Nanobody designs against a Kp4 domain-containing protein from Purpureocillium

The target is a Kp4 domain-containing protein from the fungus Purpureocillium, and the sequence used may cover just one domain. Its site includes a helical stretch holding Gln and Arg side chains beside a phenylalanine, a second helical segment, and several neighboring loops. All structures and outcomes here were computed rather than measured, with each edit judged by comparing predicted interfaces.

Target sequence: MQLHYSLVAVLASLHIAVASGRKGSCDGNWTCDHAWTAGMPVLQWIRAQTFSFPKGHRFKSGEHIICRYYMWGPAGFCAFLENTKDGASGQRVLELLKAIADRGCTRCGSYPVKGEKGTPEWDGQLTVNYVHATNCEGACI

Starting nanobody, 113 residues: DVQLVESGGGLVQPGGSLRLSCAASESISSFFGMAWYRQGPGEQRELVAVIFSDGDTLYADSVKGRFTISRDNAKNMVYLLMSNLRPEDTAVYYCNRGRNSPWGQGTQVTVSS

Numbering runs sequentially along each chain and follows no antibody scheme. In the starting model, the binder's Phe32, Ala35, Tyr37, Val50 and Phe52 gathered around target Phe51. Binder Leu58 lay along the same helix, Asp56 formed salt bridges with target Arg47 and Lys98, and the backbone of binder Ser29 hydrogen-bonded to target Lys55.

The first variant put methionine in place of Val50 in the binder's CDR2, and it came out behind the starting design in the prediction. Valine had rested against target Ala48 and Phe51, whereas the methionine variant could not be placed reliably. The space beside the helix may suit a short hydrophobic side chain better than a long, flexible one.

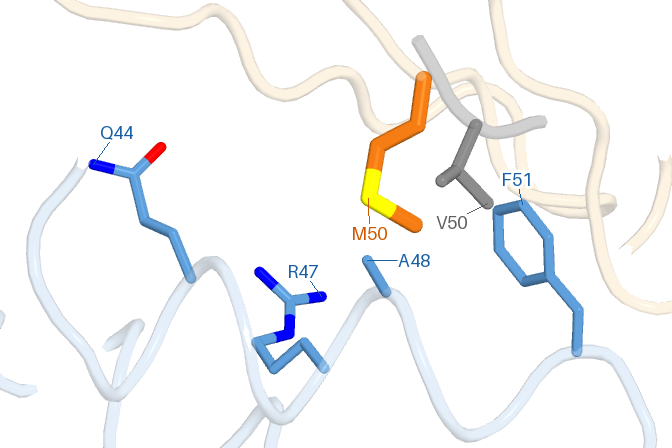
Methionine in place of Val50 near target Ala48 and Phe51, with the old side chain gray, the new one orange and target residues blue. These views use one predicted model apiece and draw its polar contacts as dashes; a bond that most other predictions lack is treated as absent in the text.

Phenylalanine in place of Gly98, in CDR3, was also disfavored by the calculation. The glycine had only grazed target Phe51 and Ser52, and with the ring added the binding position became uncertain. Light contact from a glycine need not mean there is room for a large side chain.

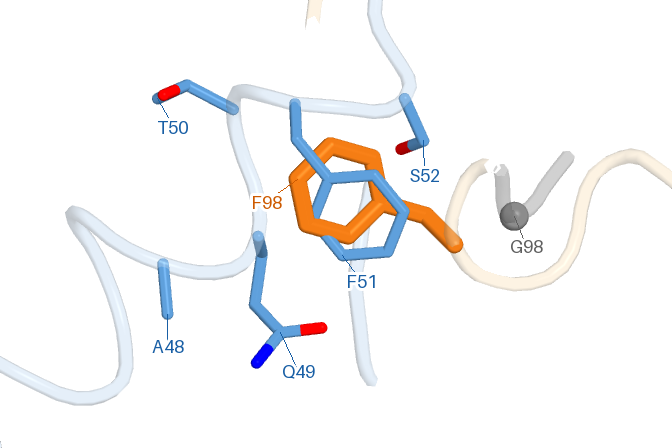
Phenylalanine in place of Gly98, overlaid on the earlier pose near target Phe51 and Ser52.

With leucine in place of Gly33, in CDR1, the modelled interface deteriorated. Gly33 had sat at the edge of target Phe51, and the variant had no dependable binding arrangement. A side chain here might crowd the target or disturb the shape of the binder's loop.

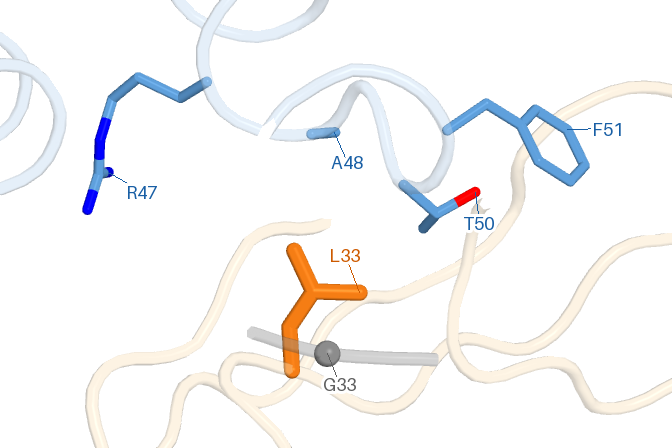
Leucine in place of Gly33 beside target Thr50 and Phe51.

A variant combining leucine in place of Phe32, aspartate in place of Gly33 and serine in place of Arg97 underperformed in silico. Binder Phe32 had made broad contact with target Thr50, Phe51, Phe53, Lys55, Gln91 and Leu94, while Gly33 and CDR3's Arg97 had only brushed the site. The new complex was too uncertain to interpret, and this result alone could not assign blame among the edits.

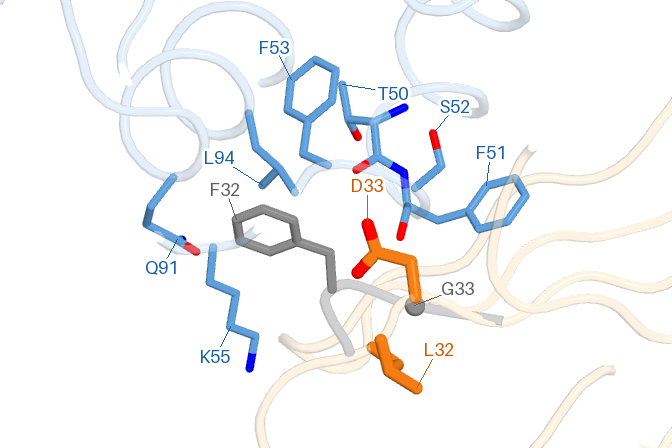
Leucine in place of Phe32 and aspartate in place of Gly33, overlaid on the earlier pose near target Phe51, Phe53 and Lys55.

Aspartate in place of Ser29, in CDR1, left the prediction essentially unchanged, so the starting design was retained. The serine's backbone hydrogen bond to target Lys55 disappeared, and the aspartate found no lasting partner. That bond appeared to be dispensable, and a negative charge at this position brought no evident benefit.

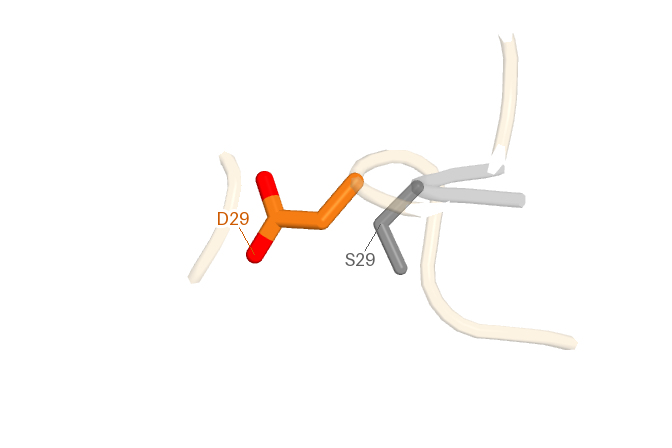
Aspartate in place of Ser29, with no target residue close enough to be drawn.

Aspartate in place of Arg99, in CDR3, was expected to reduce affinity. Arginine had leaned against target Ser52 and Pro54, and the variant did not settle convincingly on the target. A short, charged side chain is plausibly a poor partner for this uncharged patch.

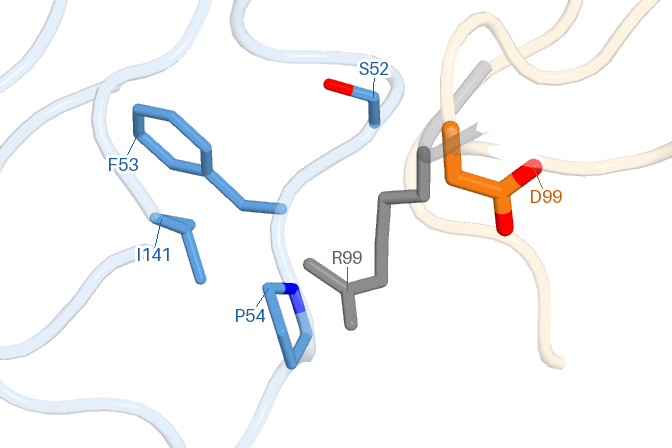
Aspartate in place of Arg99, overlaid on the earlier pose near target Ser52, Pro54 and Ile141.

Tyrosine in place of each of Gly33, Asp56 and Asn96 gave a variant that came out behind in the prediction. It added rings at positions 33 and 96, which had only skimmed target Phe51, and removed the charge that paired with target Arg47 and Lys98. No trustworthy complex emerged, so crowding and the lost salt bridges both remained possible causes.

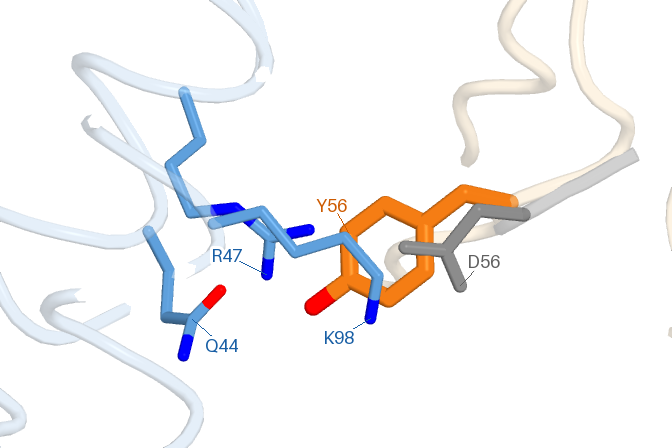
Tyrosine in place of Asp56, overlaid on the earlier pose near target Gln44, Arg47 and Lys98.

Alanine in place of Ser30, in CDR1, made no appreciable difference to the calculation and was not kept. Serine had been in marginal contact with target Lys55, and alanine hydrogen-bonded to it through its backbone. The serine hydroxyl seemed to contribute little, and the new bond did not translate into a gain.

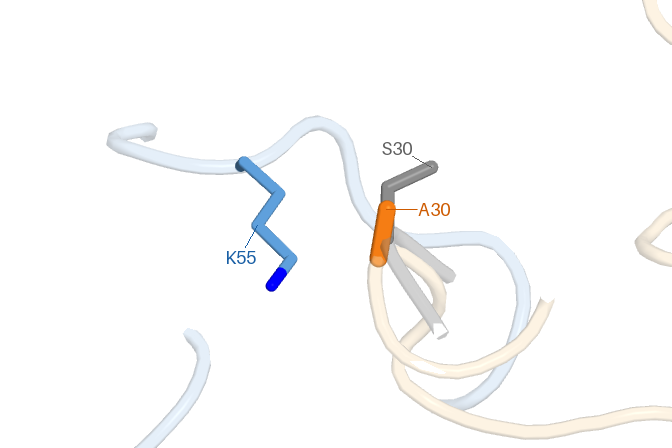
Alanine in place of Ser30 beside target Lys55.

Leucine in place of Phe32, this time alone, outperformed the starting design in silico by a large margin and became the best design so far. Leucine retained the ring's contacts with target Thr50, Phe51, Phe53, Lys55, Gln91 and Leu94 and also reached Gly90. Its backbone now hydrogen-bonded to the backbones of target Phe51 and Phe53. The smaller side chain probably let CDR1 sit closer while still covering the hydrophobic surface. The earlier setback with this edit therefore pointed to the accompanying edits at positions 33 and 97.

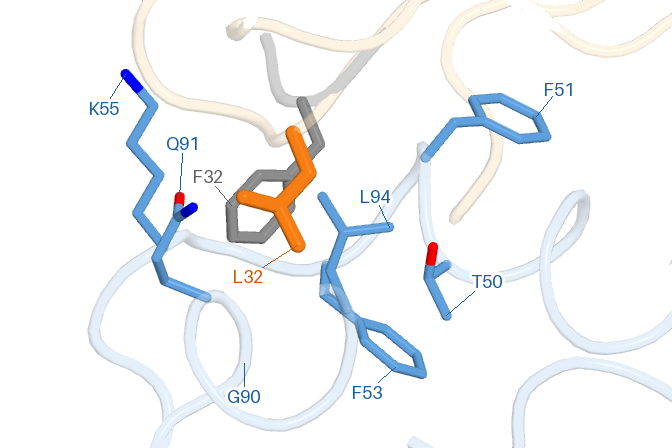
Leucine in place of Phe32 among target Thr50, Phe51, Phe53, Lys55, Gly90, Gln91 and Leu94.

On that new background, serine in place of Phe52, in CDR2, was strongly disfavored by the calculation. The binder's ring had lain against target Phe51 and Leu94, and without it the model lost any clear binding position. Serine is presumably too small and polar to cover this hydrophobic surface between the helical segments.

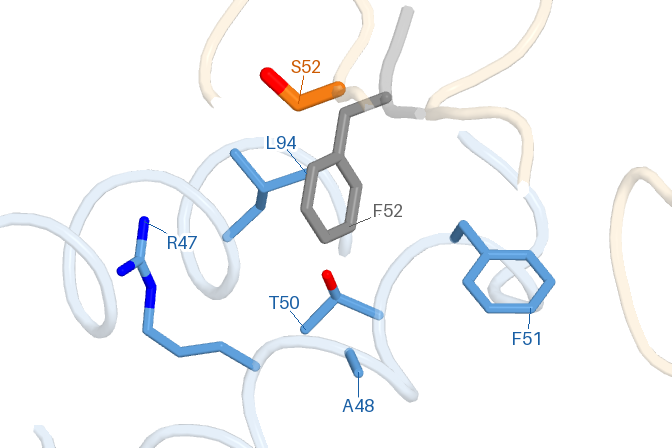
Serine in place of Phe52 near target Phe51 and Leu94.

The modelled interface improved with isoleucine in place of Leu58, in CDR2, and this edit was carried forward. Both side chains touched target Gln44, Arg47 and Ala48, so the contacts did not explain the gain. Isoleucine branches closer to the backbone, which may have steadied the binder's strand or fitted the helix more snugly.

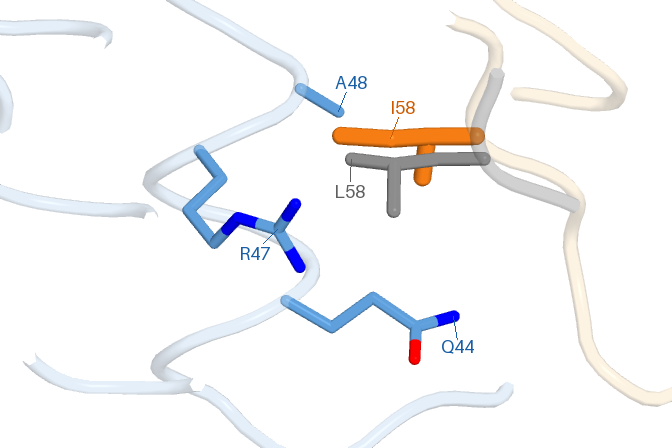
Isoleucine in place of Leu58 against target Gln44, Arg47 and Ala48.

Tyrosine in place of Phe31, in CDR1, performed about as well in silico as the best design so far and was set aside. Phenylalanine had lightly touched target Phe51, Phe53 and Lys55, while tyrosine lay more fully against Ser52, Phe53 and Pro54. Either ring seemed acceptable, and the additional contact brought no predicted advantage.

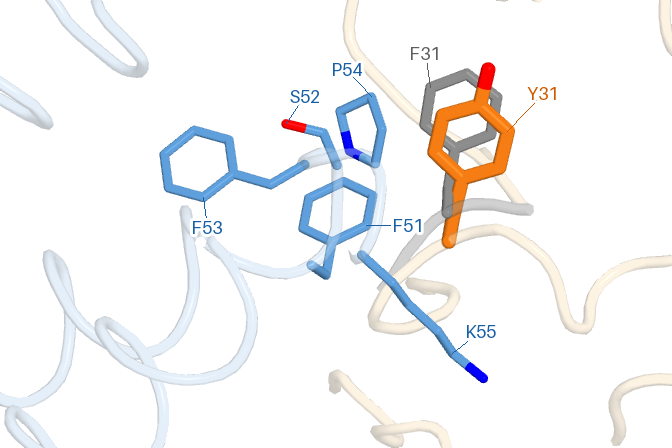
Tyrosine in place of Phe31 beside target Ser52, Phe53 and Pro54.

Aspartate in place of Ser29, proline in place of Gly33 and valine in place of Arg99 together came out far behind in the prediction. Beforehand, Ser29 had hydrogen-bonded to target Lys55, Gly33 had shared a backbone hydrogen bond with target Phe51, and Arg99 had touched target Ser52, Pro54 and Ile141. The variant could not be positioned with any certainty. Proline was a likely culprit, since it restricts the backbone and lacks an amide hydrogen, and the aspartate had been neutral earlier. The combination could not establish that, however.

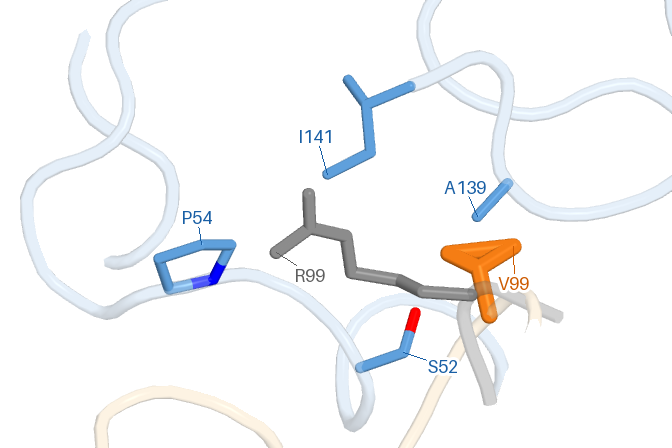
Valine in place of Arg99, overlaid on the earlier pose near target Ser52, Pro54, Ala139 and Ile141.

Aspartate in place of Ser53, in CDR2, was expected to enhance affinity, and it joined Leu32 and Ile58 in the best design so far. Serine had hardly reached target Lys55 and Gln91, whereas aspartate lay against Lys55 and formed a salt bridge with it. Binder Phe31 also gained contact with target Ser52, and the backbone bond between binder Leu32 and target Phe51 was recovered. Unlike the aspartate at position 29, this one was placed to meet the lysine's charge, which probably helped seat the neighboring loop.

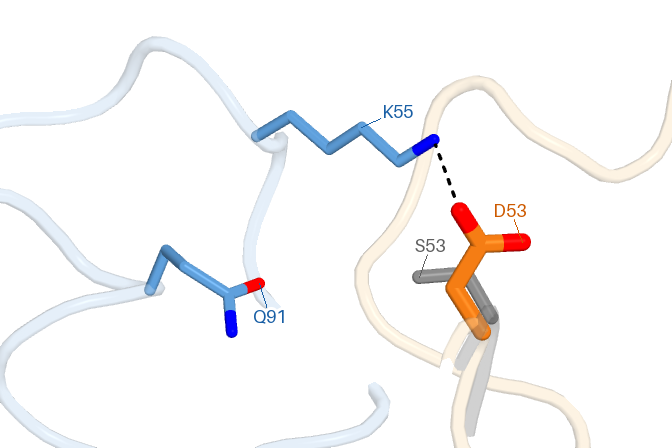
Aspartate in place of Ser53 near target Lys55 and Gln91.

The calculation favored a variant with glycine in place of Ser30, asparagine in place of Asp56 and valine in place of Arg99, and all three edits were kept. Position 30 preserved the backbone hydrogen bond it now made with target Lys55. Asn56 gave up the salt bridge to target Lys98 and had no steady contact. Arg99 had by then been lying against target Gly138 and Ala139, hydrogen-bonding to the latter's backbone. Valine instead touched target Ser52 and Ile141 and made a backbone hydrogen bond with Ser52, while binder Leu32 lost contact with target Lys55 and Gly90.

A compact hydrophobic residue may suit the patch facing position 99, consistent with aspartate's poor result there, but no single edit could be credited. The variant did show that the salt bridge from position 56 was expendable in this setting, and it added to the suspicion of proline in the earlier combination.

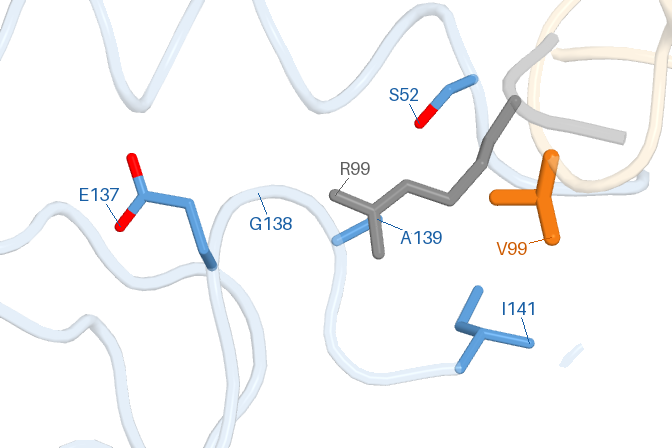
Valine in place of Arg99 near target Ser52, Ala139 and Ile141.

With lysine in place of Gly33, the modelled interface deteriorated sharply. Glycine's backbone had been hydrogen-bonded to that of target Phe51, and the lysine variant had no reliable placement. Every variant that replaced this glycine fell behind, although only leucine and lysine were tested alone. Such varied chemistry faring poorly suggests a need for glycine's small size or backbone freedom.

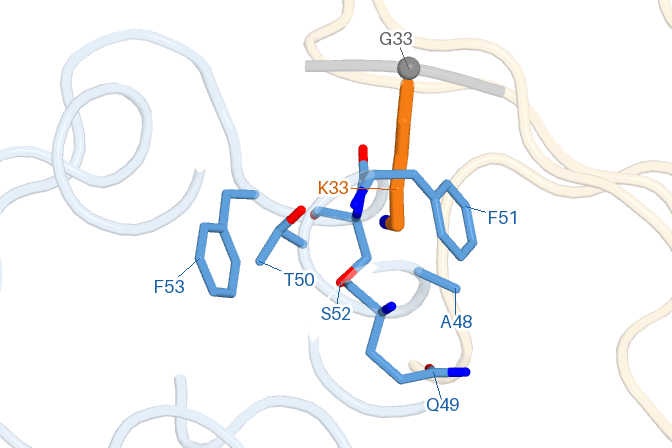
Lysine in place of Gly33, overlaid on the earlier pose near target Thr50, Phe51 and Ser52.

The best design overall carried Gly30, Leu32, Asp53, Asn56, Ile58 and Val99. It came out far ahead of the starting nanobody in the prediction, and its interface was modelled with confidence.

Final sequence: DVQLVESGGGLVQPGGSLRLSCAASESISGFLGMAWYRQGPGEQRELVAVIFDDGNTIYADSVKGRFTISRDNAKNMVYLLMSNLRPEDTAVYYCNRGVNSPWGQGTQVTVSS

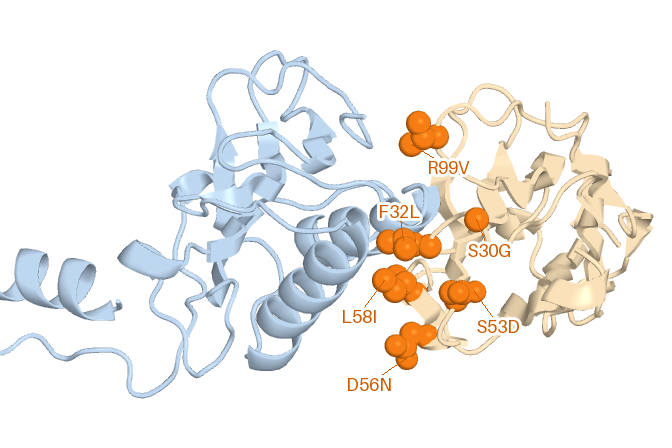
The whole final complex, with the target pale blue, the binder pale orange and side chains that differ from the start as orange spheres.

The predictions favored a binder that surrounds target Phe51 with well-fitted hydrophobic side chains and pairs its CDR1 backbone with the target's from Phe51 to Lys55. On the binder, that meant leucine at 32, glycine at 33, valine at 50 and an aromatic ring at 52, with Ala35 and Tyr37 completing the enclosure. Around this core, the calculation preferred isoleucine at 58 against the helix and aspartate at 53 facing target Lys55. Valine at 99, beside target Ser52 and Ile141, was supported only as part of a combination. Backbone hydrogen bonds from binder Tyr59 and Asp61 to target Gln44 and Gly39 extended the final interface but were not probed.

Binder positions 29, 30 and 31 tolerated the modest edits tried, and position 56 did not need its charge. The predictions argued against replacing Gly33, adding bulk at 50 or 98, trading the ring at 52 for a small polar residue, or putting a negative charge at 99.